Side-chain substitutions in a nanobody designed against a glyoxalase-like protein

The target is a glyoxalase-like domain-containing protein from Actinomycetes.

Target sequence: MSEDQTRPVPADESRVRIGGVVIDANDLDLLTGFWSALLGRPVTRREPEWVSLGPDLALQLVPERRTVKNRIHLDLVADDLERASARAARLGASPVGPLHEDLWQVWQDPEGNEFCLCRS

Starting nanobody, numbered sequentially along the chain: QVQLAETGGGLVQPGGARTLSCAASESINKFLPMGWYRQAPGKPRELVAEITIRDNTNYGDSLKGRFTISRDNAANTVNLQMNNLAPEDTALYYCNAFRLAGDELKDYWGQGTQVTVSS

All structures, and all judgements of whether binding improves, declines or holds steady, come from computation rather than measurement.

1. The first step applies Pro33→His/Leu105→Asn to the starting nanobody, the initial template. Pro33 in CDR1 grazes target Arg90, while Leu105 in CDR3 rests against the target's helical Gly33, Ser36 and Ala37. Predicted affinity falls, and neither substitution is kept. His33 lies against target Arg90 and hydrogen-bonds to it, and Asn105 bonds to the backbone of target Gly33 but leaves Ser36 and Ala37. Lost nonpolar coverage may outweigh the new bonds, although the pairing obscures the cause.

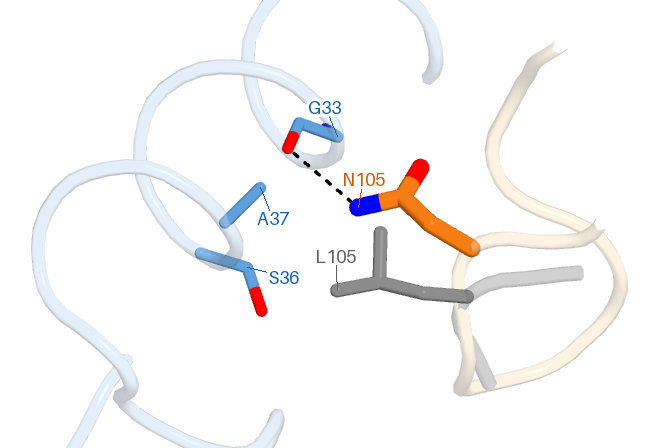
Leu105→Asn, with the old side chain in gray, the new one in orange, and target Gly33, Ser36 and Ala37 in blue. The close-ups each come from a single predicted structure, whose polar contacts are dashed; the text counts only contacts that most of the models share.

2. Asn29→Asp/Pro33→His alters two CDR1 residues in marginal contact with the target, the first with Asp27 and Leu30, the second with Arg90. The variant ranks higher and becomes the template. Both new side chains remain peripheral. Elsewhere, binder Ile53 meets target Pro110, binder Arg54 loses hydrogen bonds to target Ser94 and Gln108, and binder Asn58 draws back from target Arg90. These shifts do not explain the gain, and neither substitution can be credited alone.

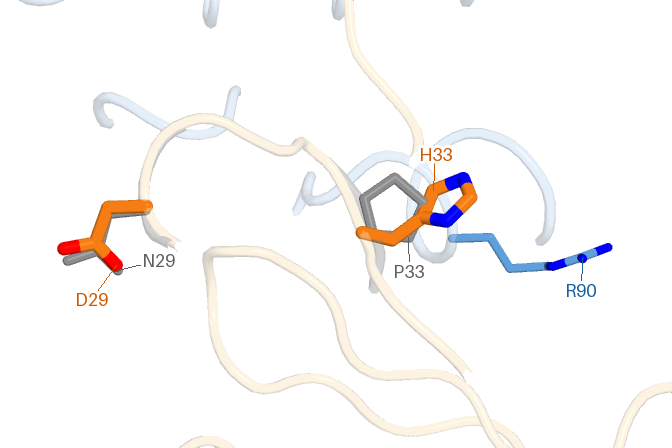
Asn29→Asp/Pro33→His, shown with target Arg90.

3. His33→Phe replaces the CDR1 histidine that brushes target Arg90. The substitution is predicted to be tolerated, with essentially no change in rank, and the template retains histidine. Phe33 settles against target Leu91, a hydrophobic contact that apparently brings little net benefit.

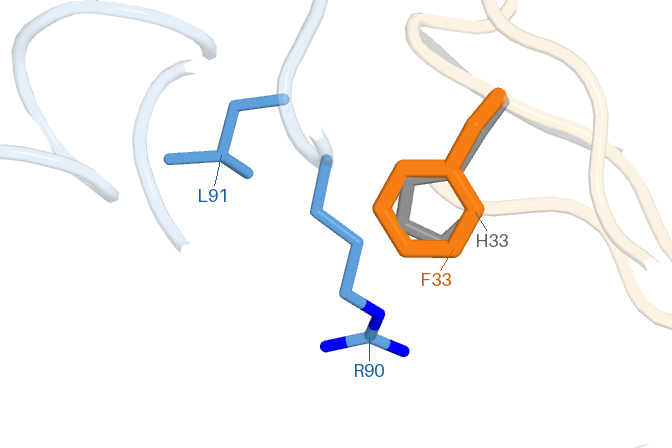
His33→Phe beside target Arg90 and Leu91.

4. Leu32→Tyr changes a CDR1 residue seated on the target helix at Leu30, Gly33 and Phe34. Predicted affinity falls steeply, so leucine stays. The variant cannot be placed reliably on the target. A glycine leaves a shallow hollow in a helix surface, and this one plausibly accepts leucine but not a larger ring with a polar tip.

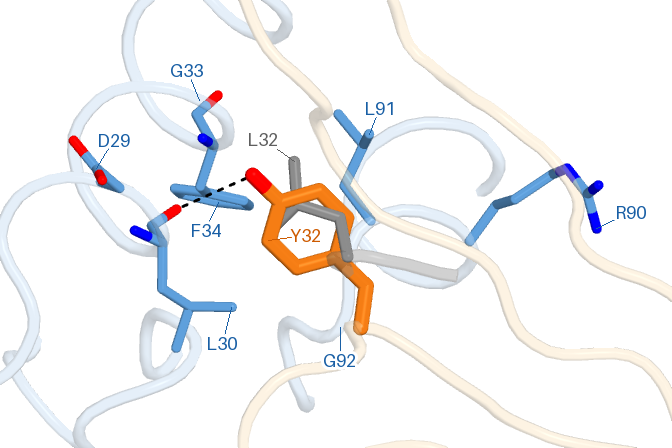
Leu32→Tyr among target residues including Leu30, Gly33, Phe34 and Leu91.

5. In CDR3, Phe98→Arg replaces a ring lying against target Ala37 and Leu91. This is predicted to be severely damaging and is discarded. No dependable model of the complex emerges, but burying a charge between two nonpolar side chains would probably be costly.

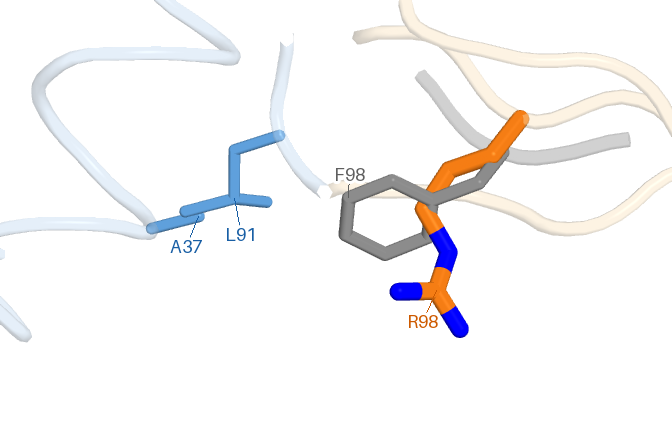
Phe98→Arg with target Ala37 and Leu91.

6. Arg54→Ser shortens a CDR2 residue that, in the current template, leans on target Pro110 and hydrogen-bonds to its backbone. Predicted affinity rises, and Ser54 is carried forward. The serine instead sits against target Gly92 and bonds to that backbone. A short polar side chain may suit this loop because it can approach the main chain closely without the cost of immobilizing a long arginine.

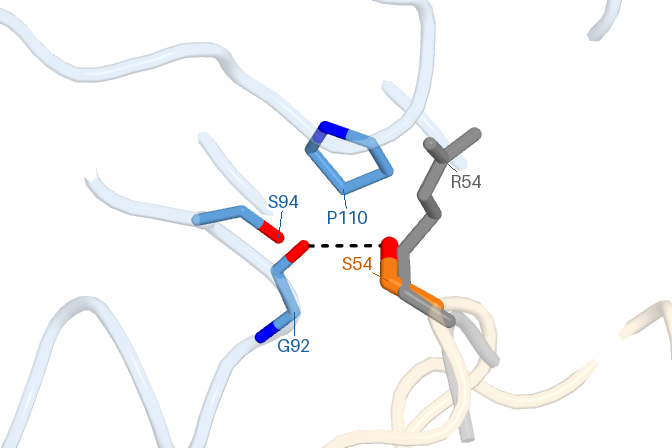
Arg54→Ser near target Gly92, Ser94 and Pro110.

7. Asp29→Glu/Leu32→Phe enlarges two CDR1 residues, one skimming target Asp27 and Leu30, the other covering target Leu30, Gly33 and Phe34. The pair ranks far lower and is dropped. Its binding geometry is too uncertain to interpret. Given step 4, a ring at binder position 32 is the likelier cause, though Glu29 may contribute.

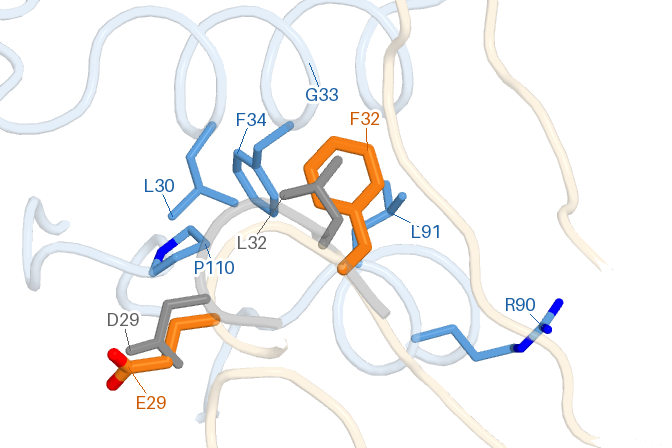
Asp29→Glu/Leu32→Phe with target residues including Leu30, Gly33 and Phe34.

8. Leu100→Tyr modifies a CDR3 side chain nestled against target Thr32, Gly33 and Val43. It is predicted to weaken binding greatly, and the template stands. Tyrosine reaches the same three residues, but its neighbours suffer: binder Phe98, Gly102 and Asp103 lose their respective contacts with target Ala37, Arg46 and Val43. The bulkier ring seems to displace the surrounding loop.

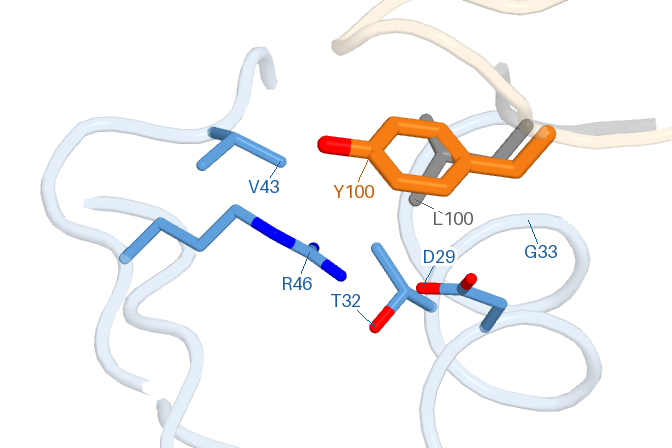
Leu100→Tyr with target Asp29, Thr32, Gly33, Val43 and Arg46.

9. Leu100→Phe puts a ring without a hydroxyl where the same leucine meets target Thr32, Gly33 and Val43. Predicted affinity again falls sharply, and leucine is retained. The local contacts persist, but binder Phe98 parts from target Ala37, and the backbone of binder Gly102 loses its hydrogen bond to target Arg46. Since both aromatics behave alike, size or shape is a more probable explanation than polarity.

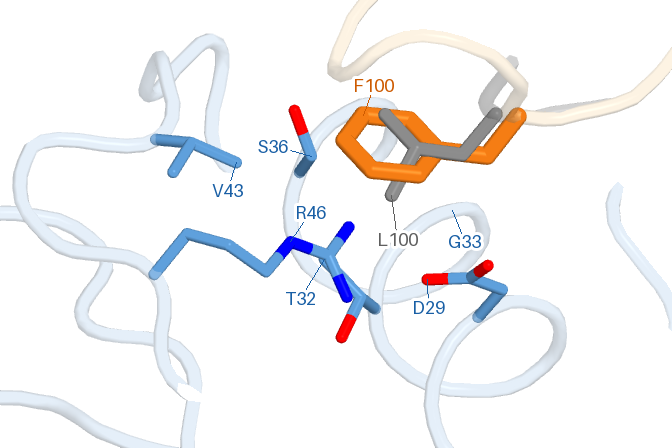
Leu100→Phe with target residues including Thr32, Gly33, Val43 and Arg46.

10. Glu50→Arg/Leu100→Gly reverses a CDR2 charge at the fringe of target Arg90 and removes the CDR3 side chain that meets target Thr32, Gly33 and Val43. The combination is predicted to be highly damaging and is not adopted. It yields no trustworthy bound structure. Charge repulsion and lost hydrophobic contact are both plausible causes, and this step cannot separate them.

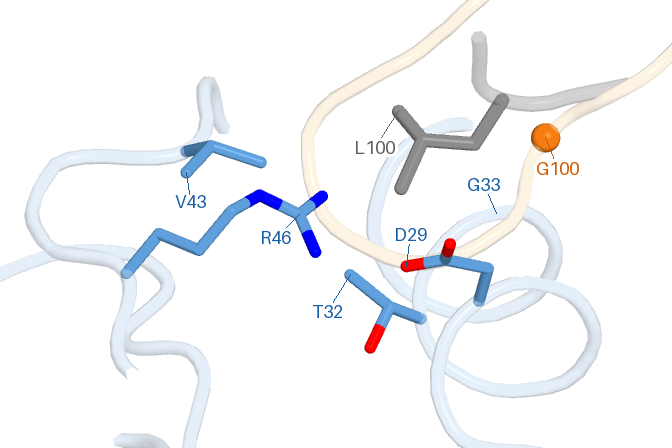
Leu100→Gly, overlaid on the template's pose, with target Asp29, Thr32, Gly33, Val43 and Arg46.

11. Ser54→Tyr exchanges the CDR2 serine that touches target Gly92 and bonds to its backbone. The variant ranks far below the template, which keeps serine. Its position on the target is unresolved. A rigid ring may crowd a site where serine fits and flexible arginine could bend aside.

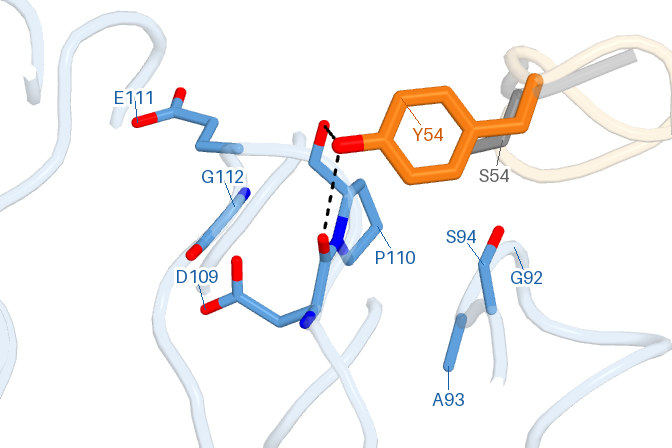
Ser54→Tyr with target Gly92 to Ser94 and Asp109 to Gly112.

12. Glu50→Asp trims one methylene from the CDR2 acid, which in this template only just reaches target Arg90. Binding is predicted to weaken, so glutamate remains. Asp50 nevertheless forms a salt bridge with that arginine, and the contacts therefore leave the decline unexplained.

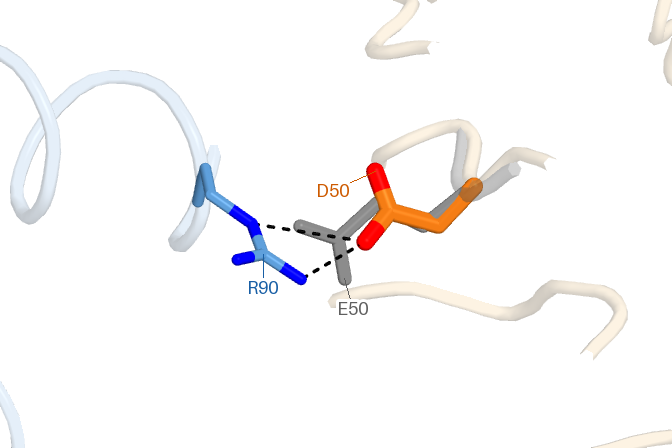
Glu50→Asp beside target Arg90.

13. Asn58→Arg alters another CDR2 residue in slight contact with target Arg90. Predicted affinity falls, and the substitution is set aside. Arg58 presses against the target arginine, bringing two positive charges together, while binder Phe98 loses touch with target Ala37. Electrostatic repulsion is the likely penalty.

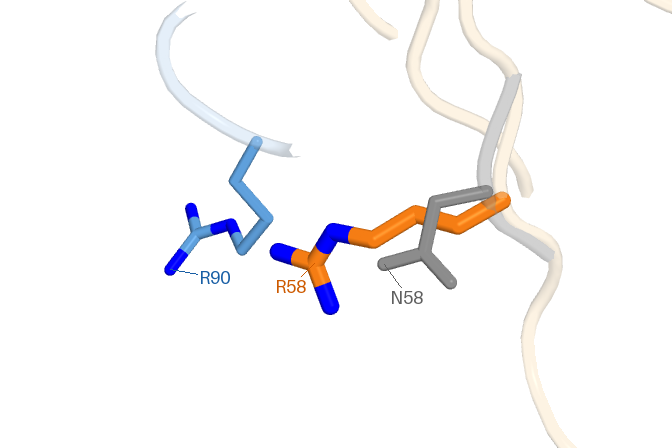
Asn58→Arg beside target Arg90.

14. Leu32→Tyr recurs, now in a template carrying Ser54, with the CDR1 leucine still on target Leu30, Gly33 and Phe34. Once more the variant ranks much lower and is rejected. No reliable binding mode is found, which supports the inference that this helical patch has little room for a ring.

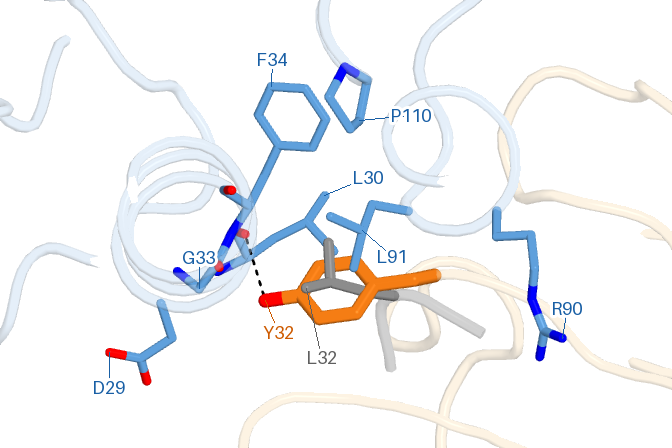
Leu32→Tyr with target residues including Leu30, Gly33, Phe34 and Pro110.

15. Thr52→Ser removes a methyl group from a CDR2 residue resting on target Arg90 and Gly92. The substitution is predicted to be advantageous and enters the template. Ser52 makes only glancing contact with target Ala89 through Gly92, so its own contacts do not account for the gain. The smaller side chain may let CDR2 settle more easily against the end of the target helix.

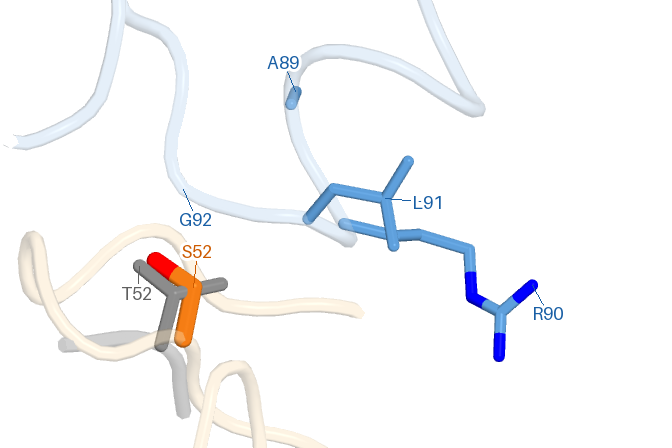
Thr52→Ser with target Ala89, Arg90, Leu91 and Gly92.

16. Leu105→Asn, this time alone, replaces the CDR3 leucine covering target Gly33 and Ala37. Predicted affinity falls, leaving the template unchanged. Asn105 touches target Gly33 and bonds to its backbone, but neither it nor binder Phe98 covers target Ala37. Binder Asp103 also trades its salt bridge with target Arg46 for a main-chain hydrogen bond to target Val43. The added bonds apparently cannot repay these losses, suggesting that Asn105 also contributed to the decline in step 1.

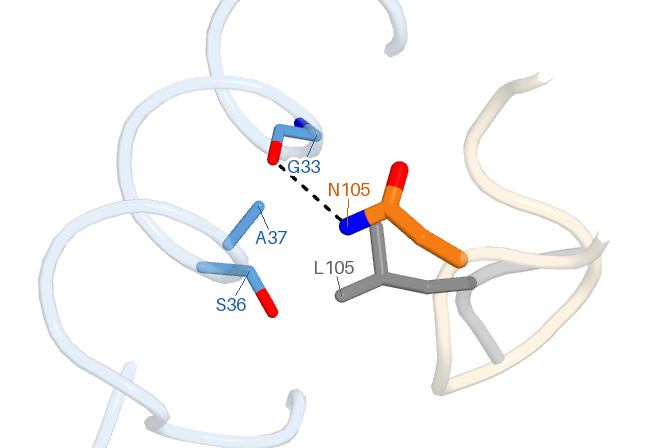
Leu105→Asn with target Gly33, Ser36 and Ala37.

The best design is the template from step 15, which carries Asn29→Asp/Pro33→His/Thr52→Ser/Arg54→Ser. It ranks far higher than the starting nanobody, and its interface is predicted with confidence.

Final sequence: QVQLAETGGGLVQPGGARTLSCAASESIDKFLHMGWYRQAPGKPRELVAEISISDNTNYGDSLKGRFTISRDNAANTVNLQMNNLAPEDTALYYCNAFRLAGDELKDYWGQGTQVTVSS

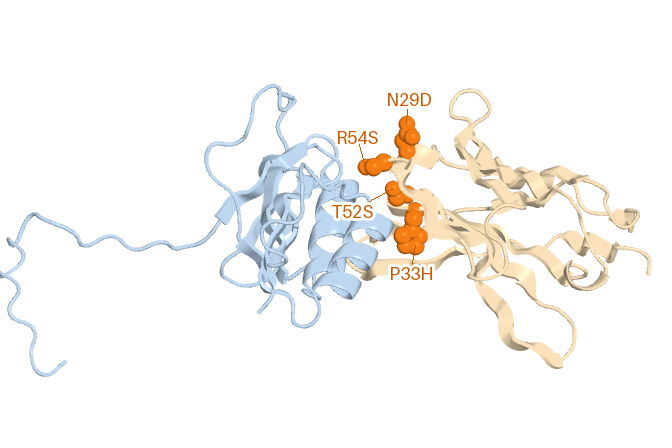
The final complex, with the target in pale blue, the binder in pale orange, and side chains that differ from the start as orange spheres.

Against this target, the predictions favor a closely fitted hydrophobic core of binder Leu32, Phe98, Leu100 and Leu105, covering the target helix from Leu30 to Ala37 together with target Val43 and Leu91. Around it, binder Lys30, Glu50 and Asp103 form modelled salt bridges with target Asp27, Arg90 and Arg46, respectively. Binder Asn56 bonds to the backbone of target Ala89 and Ala93, and the backbone of binder Gly102 to target Arg46. Of these surrounding positions only 50 is varied, and there glutamate is preferred to aspartate. Near target Gly92, the predictions favor small polar serines at binder positions 52 and 54, while binder Asp29 and His33 are supported only as a pair. They disfavor aromatic rings at binder positions 32, 54 and 100, arginine at 98, asparagine at 105, and positive charge beside target Arg90.